Biochemist: The target is 4-oxalocrotonate tautomerase, a bacterial enzyme, and the binder is an antibody Fv.

Target sequence: MPLLNIDMLRGKTPTENKKVLDAIHTAVVEAFEVPERDRYQILNLHDPSEMILLDTGLGFDRSDNQLVIRVTSKKRSEKQKQLFYKRVTERLLDECQIEPRDVMISIVENGDADWSFGYGEAQFLTGKL

Starting Fv: VH: QVQLQESGPGLVKPSETLSLTCTVSGFPVSEAHWHWVRQAPGKGLEWLGVIYSDGSTKYNTPFTSRLTISVDTSKNQFSLKLSSVTAADTAVYYCARQEYILELHWGQGTLVTVSS VL: EIVLTQSPDFQSVTPKEKVTITCRASQSIRNYLHWYQQKPDQSPKLLIKHASTLMSGIPSRFSGSGSGTDFTLTINSLEAEDAATYYCQQYFAKPLTFGQGTKLEIK

A model of the two together, with the target as the first chain:
Amino acid sequence: MPLLNIDMLRGKTPTENKKVLDAIHTAVVEAFEVPERDRYQILNLHDPSEMILLDTGLGFDRSDNQLVIRVTSKKRSEKQKQLFYKRVTERLLDECQIEPRDVMISIVENGDADWSFGYGEAQFLTGKL
Amino acid sequence: QVQLQESGPGLVKPSETLSLTCTVSGFPVSEAHWHWVRQAPGKGLEWLGVIYSDGSTKYNTPFTSRLTISVDTSKNQFSLKLSSVTAADTAVYYCARQEYILELHWGQGTLVTVSS
Amino acid sequence: EIVLTQSPDFQSVTPKEKVTITCRASQSIRNYLHWYQQKPDQSPKLLIKHASTLMSGIPSRFSGSGSGTDFTLTINSLEAEDAATYYCQQYFAKPLTFGQGTKLEIK
């Protein structure tokens, strides 16, 4: 059950934003092998002064299409994470014309006790999930 | 081709409300971000504010108490209301479409004179 | 609010000469700066986006450079039709702000 925060500069249309979110979710489904209904996305839109994304000296510049994908998820294998990085950048390029140089991804892993989907319950601990 | 046309009264009395409409042709008003900018005669450009496609607004600080920008999707229009006007509000008013990250495509402008 | 200061305010120039217009920001705006051209009785026209990217249909004699706080618009070999007022505009932060303008006239 990955929870995603997607951070971008504000400027795309609602239709373009939907394409970005759809492309990212498809990559999550492919790489993490979760059901399509396991979709938890928060889109955060920023002015340039609120989103500073440099290259850590790696030698590539970002464009105004810069975006960050922050994933909170229970444990995923290294192979699943690497597949996600590959699939999401491929789909963002093909479907949204967002180049791989603009995509930054960070994953934080957590456990069963760290989720409450509602009603103040930890559904992974109660066994409902 | 996207076209923007400003319309409204050319003359407004002091203390009244300036009301302008921008009619959008060739593009859905719900699919972009829309700006108002003005230019007093012989002066520079002054950004007034924006209405985003989600209906949220951001106004330039001096105008936060007097300015309202709104959208009418049924008429494919967006509008400006500036209350309590004075002679200092005399200007050419431009509507503009935001393309991508703040690339503005401007209308032709309409002069509004504030005078008794 | 980010203040943009252009220089010069006014310049009378001879055709075919090189013209340089500067824009200085009161704080770093990285490369989030546009240049507009406004001819008399016309709306502003975007010439250069993102400090240095020439818009489609704009003559190659126009170029932009700079980042951070210091930006330059250059017109190599001025043409008569380039007589206009030029504005820089930052889009780093709201409120959006413009420079005071630089008016170019032909001698």

Where is the site?

Structural biologist: It spans loops and helices around target residues 9–15, 47–52 and D64. HC and LC mark the antibody's heavy and light chains, each numbered sequentially; unprefixed residues are the target's. All structures and outcomes here are computed predictions about the interface, not measurements.

Biochemist: The start is our first reference. Say whether LC Y32V, replacing a CDR-L1 ring that rests on P48, raises binding.

Structural biologist: It doesn't; predicted binding falls sharply. The variant has no reliable pose. Valine may be too short to cover the proline.

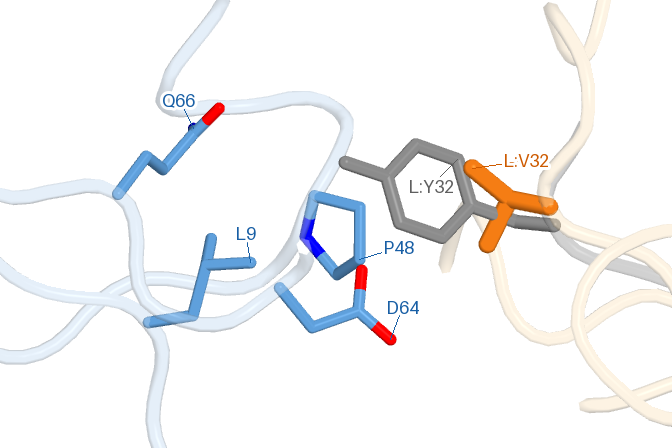
LC Y32V, with the old side chain gray, the new one orange, and target L9, P48, D64 and Q66 blue. Throughout, dashed lines are the polar contacts of just the one model drawn; the text follows the consensus of the predictions, so the two can differ.

Biochemist: HC I101, in CDR-H3, lies against L9 and D64. Does the HC I101Y variant lose affinity?

Structural biologist: Yes, a large loss is predicted. Its placement is uncertain, but tyrosine may be too bulky here.

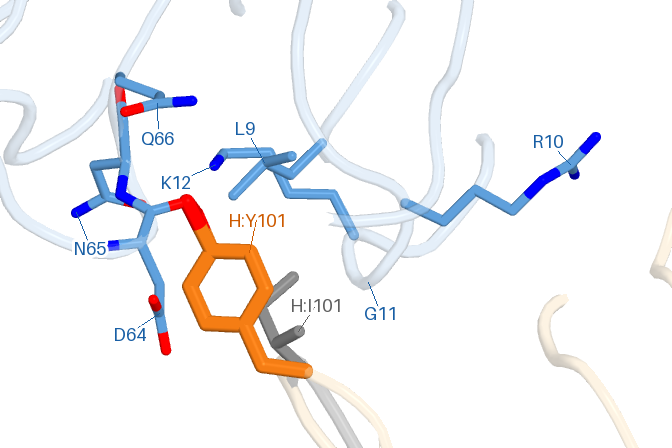
HC I101Y near target L9, R10 and D64.

Biochemist: If we introduced LC Y32F, keeping the ring that meets P48, should we expect improvement?

Structural biologist: No, expect a decline. No dependable pose emerges. Only the hydroxyl is removed, which suggests that it contributes too.

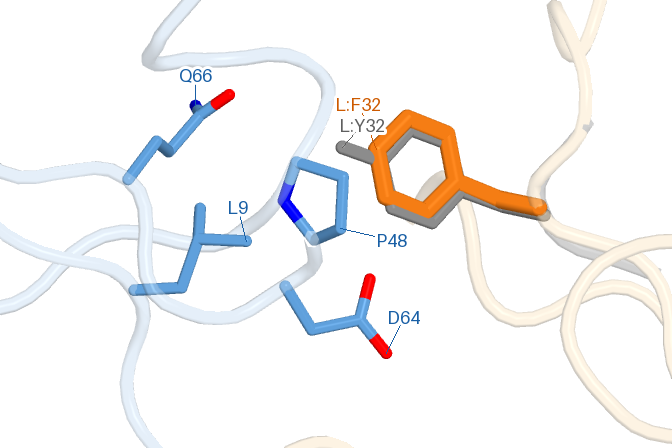
LC Y32F near target P48 and D64.

Biochemist: HC Y100, in CDR-H3, contacts D64 and N65, hydrogen-bonding to the latter. Say whether HC Y100I raises binding.

Structural biologist: It doesn't; modelled binding is far lower, and the new contacts are unclear. Isoleucine cannot make that bond, and its branching may strain the loop.

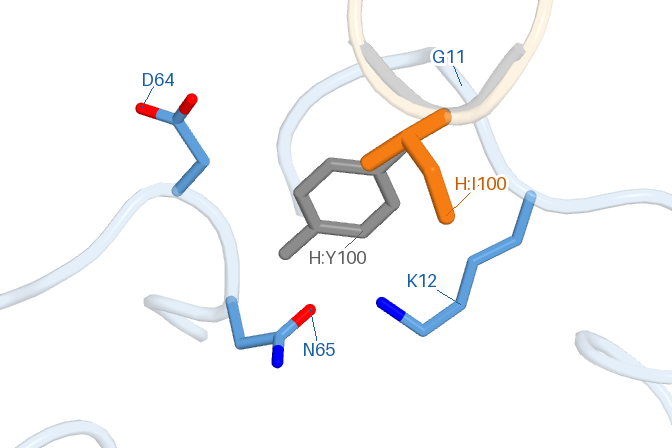
HC Y100I near target D64 and N65.

Biochemist: HC S53, in CDR-H2, sits against P14. Does HC S53M lose affinity?

Structural biologist: Yes, predicted affinity drops steeply. The complex isn't confidently placed; methionine plausibly overfills a space suited to serine.

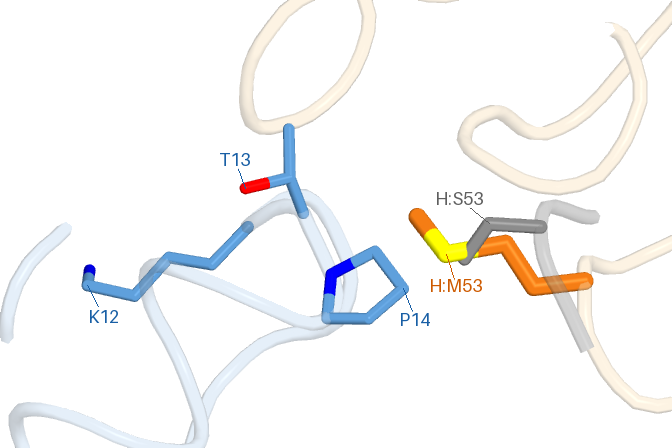
HC S53M near target K12, T13 and P14.

Biochemist: HC Q98, in CDR-H3, only grazes R10 and G11. Should we expect HC Q98Y to improve the binder?

Structural biologist: No, expect a decline. Without a trustworthy pose, contacts can't explain it.

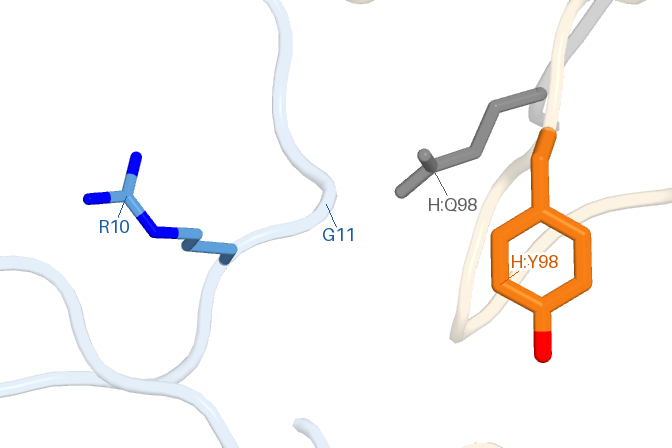
HC Q98Y near target R10 and G11.

Biochemist: HC H33, in CDR-H1, rests on G11 and hydrogen-bonds to the K12 backbone. Say whether HC H33D raises binding.

Structural biologist: It does in the prediction, and this variant becomes the reference. The aspartate holds no steady contact, and HC I101 loses its packing against L9, so contacts don't explain the gain. Negative charge may suit the neighborhood of R10 and K12.

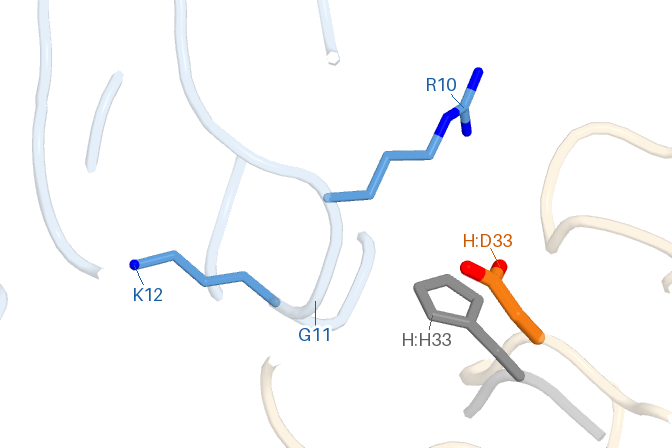
HC H33D near target R10, G11 and K12.

Biochemist: In this reference, LC Y32 still meets P48. Does LC Y32V lose affinity here?

Structural biologist: Yes, a loss is predicted. Valine does reach P48, and LC H50 in CDR-L2 gains packing and a hydrogen bond with D64. Apparently these don't replace tyrosine's broad ring and hydroxyl.

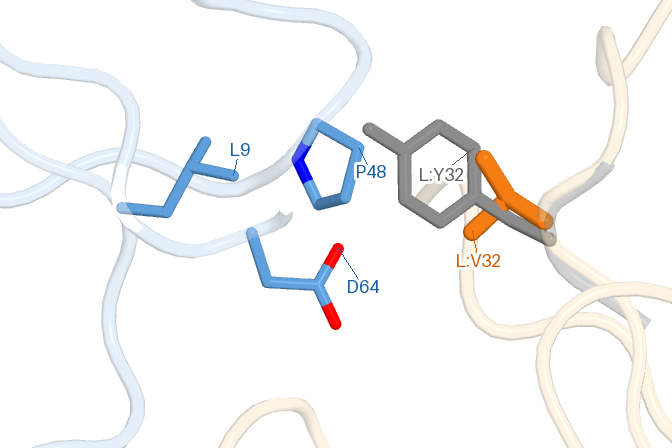
LC Y32V near target L9, P48 and D64.

Biochemist: LC K94, in CDR-L3, lies against D47 and forms a salt bridge with it. If we introduced LC K94L, should we expect improvement?

Structural biologist: No, expect a decline. Leucine still touches D47, and HC I101 regains L9, but the charge pairing is gone. A hydrocarbon is probably a poor partner for that carboxylate.

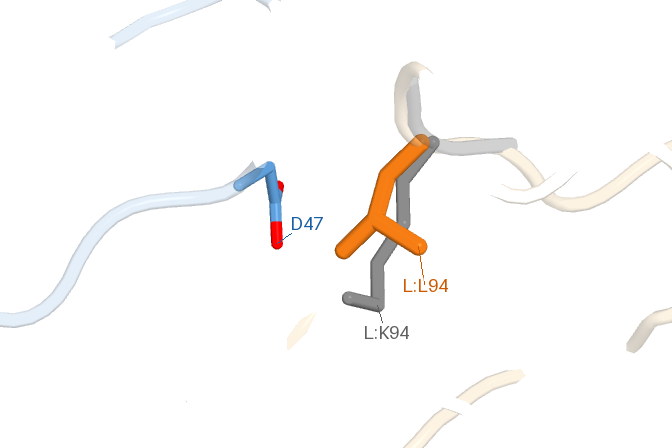
LC K94L near target D47.

Biochemist: HC Y52, in CDR-H2, leans on R10. Say whether HC Y52P raises binding.

Structural biologist: It doesn't; it lowers predicted binding. Proline makes no lasting target contact, and LC K94 now sits near the similarly charged R10. Losing an aromatic face against arginine is the likely cost.

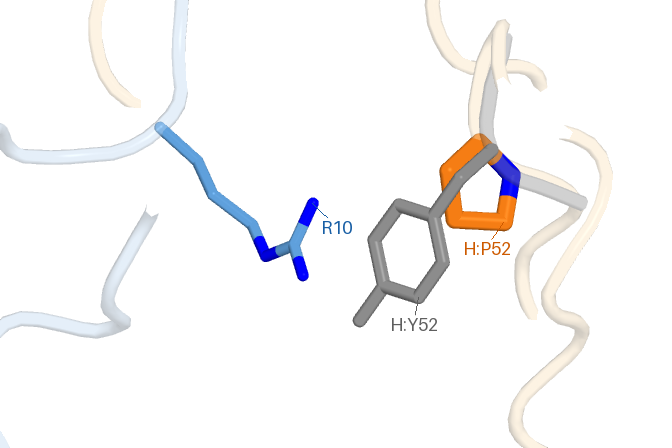
HC Y52P near target R10.

Biochemist: LC Y91, in CDR-L3, hydrogen-bonds to D64 in the starting design but only brushes P48 and D64 in the reference. Does LC Y91A lose affinity?

Structural biologist: No, it gains a great deal of predicted affinity and becomes the reference. Alanine hardly reaches P48, but HC Y100 gains packing against G11 and D64 and a hydrogen bond to the D64 backbone. Removing the ring may let CDR-H3 settle closer.

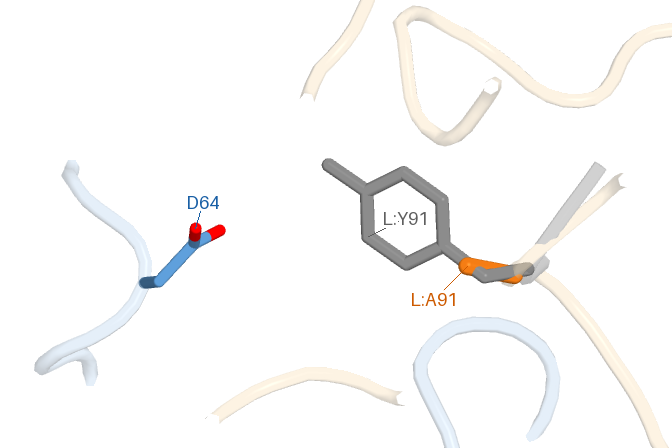
LC Y91A near target D64.

Biochemist: If we introduced HC Y52R, replacing the ring against R10, should we expect improvement?

Structural biologist: No, expect a decline. Arginine keeps contact with R10, but the two positive charges probably repel.

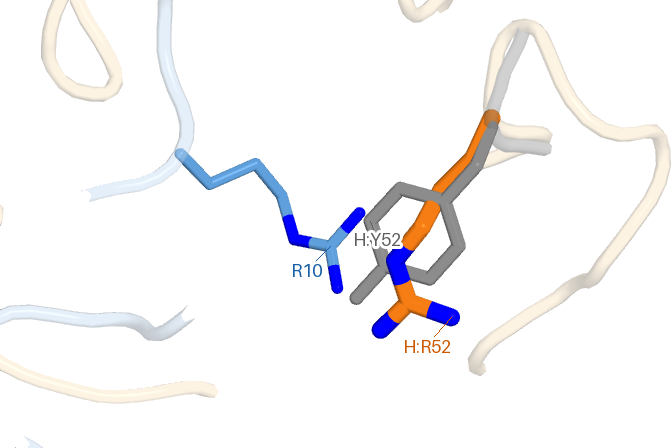
HC Y52R near target R10.

Biochemist: HC E31, in CDR-H1, hydrogen-bonds to T15. Say whether HC E31V raises binding.

Structural biologist: It doesn't; computed binding is much weaker. Valine rests against P14 instead, which apparently cannot make up for losing the hydrogen bond.

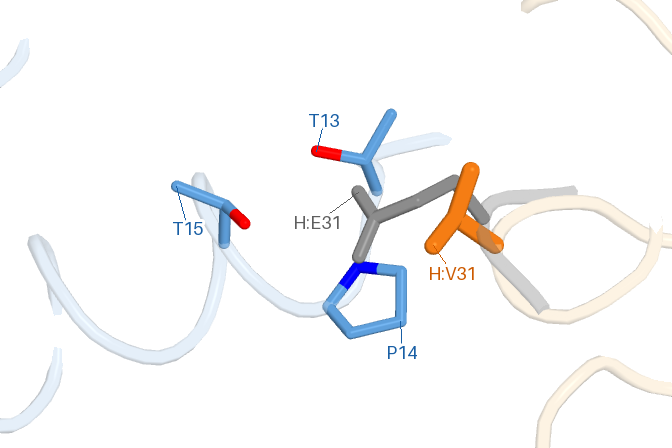
HC E31V near target T13, P14 and T15.

Biochemist: LC A91 just skims P48. Does the LC A91F variant lose affinity?

Structural biologist: Yes, predicted affinity is lost. Phenylalanine also scarcely meets P48, while HC I101 loses its packing there and LC Y32 loses a hydrogen bond to D64. LC K94 no longer sits near R10, but that relief seems insufficient. A ring here probably displaces its neighbors.

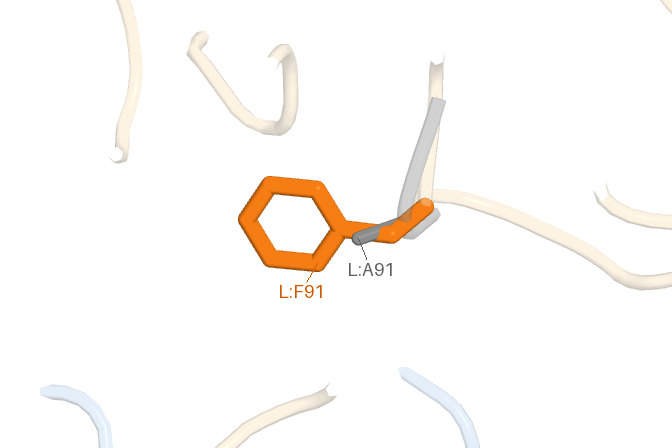
LC A91F, with no target residue close enough to draw.

Biochemist: HC Y100 now contacts G11 and D64, hydrogen-bonding to N65 and the D64 backbone. Should we expect HC Y100G to improve the binder?

Structural biologist: Yes, improvement is expected, making this the reference. Glycine only grazes R10 and G11, while LC H50 gains packing against D64. The tyrosine's bonds therefore seem dispensable. Glycine may permit a loop shape that branched isoleucine hinders, though those mutations sit in different backgrounds.

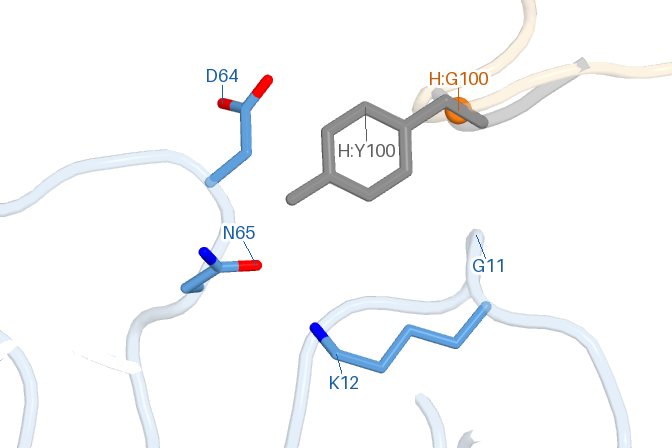
HC Y100G near target G11, K12, D64 and N65.

Biochemist: LC A93, in CDR-L3, lightly touches S49. Say whether LC A93L raises binding.

Structural biologist: It doesn't; predicted binding falls. Leucine adds packing against S49, so contacts alone don't explain it. Its bulk may sit poorly beside that small polar residue.

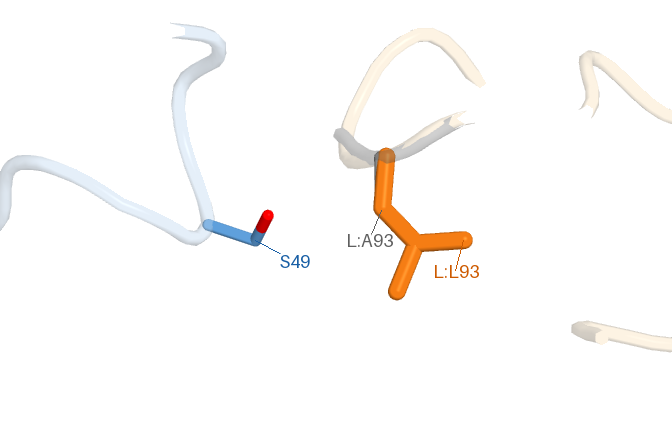
LC A93L near target S49.

Biochemist: Which variant ranks best overall?

Structural biologist: HC H33D + HC Y100G + LC Y91A, with a confidently modelled interface and far better predicted binding than the start.

Final Fv: VH: QVQLQESGPGLVKPSETLSLTCTVSGFPVSEADWHWVRQAPGKGLEWLGVIYSDGSTKYNTPFTSRLTISVDTSKNQFSLKLSSVTAADTAVYYCARQEGILELHWGQGTLVTVSS VL: EIVLTQSPDFQSVTPKEKVTITCRASQSIRNYLHWYQQKPDQSPKLLIKHASTLMSGIPSRFSGSGSGTDFTLTINSLEAEDAATYYCQQAFAKPLTFGQGTKLEIK

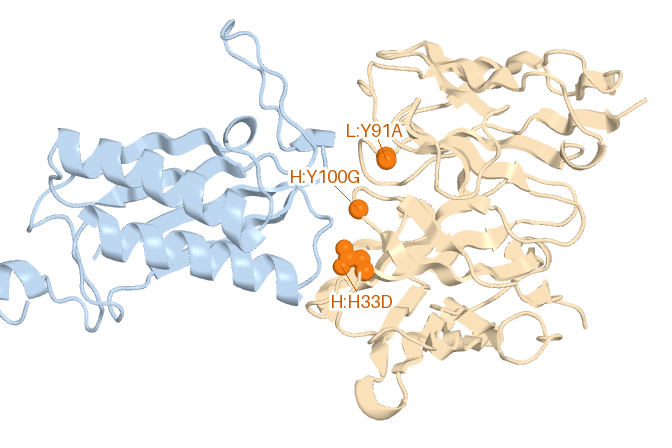
The final complex, with the target pale blue, the binder pale orange, and HC H33D + HC Y100G + LC Y91A as orange spheres.

Biochemist: What does this target want from a binder?

Structural biologist: The predictions favor polar partners for T15 and D47: glutamate at HC 31 and lysine at LC 94. For packing, they favor tyrosine at HC 52 against R10, tyrosine at LC 32 against P48, a small serine at HC 53 beside P14, and isoleucine at HC 101 among L9, P48 and D64. LC H50 also engages D64, and LC F92 covers P48 and S49 while its backbone hydrogen-bonds to S49, though no variant tests either.

Around those contacts, they favor aspartate at HC 33, glycine at HC 100 and alanine at LC 91, which seem to help indirectly. They disfavor rings at LC 91, tyrosine at HC 98 or HC 101, isoleucine at HC 100, extra bulk at HC 53 or LC 93, proline or positive charge at HC 52, and hydrophobic replacements for the two polar partners.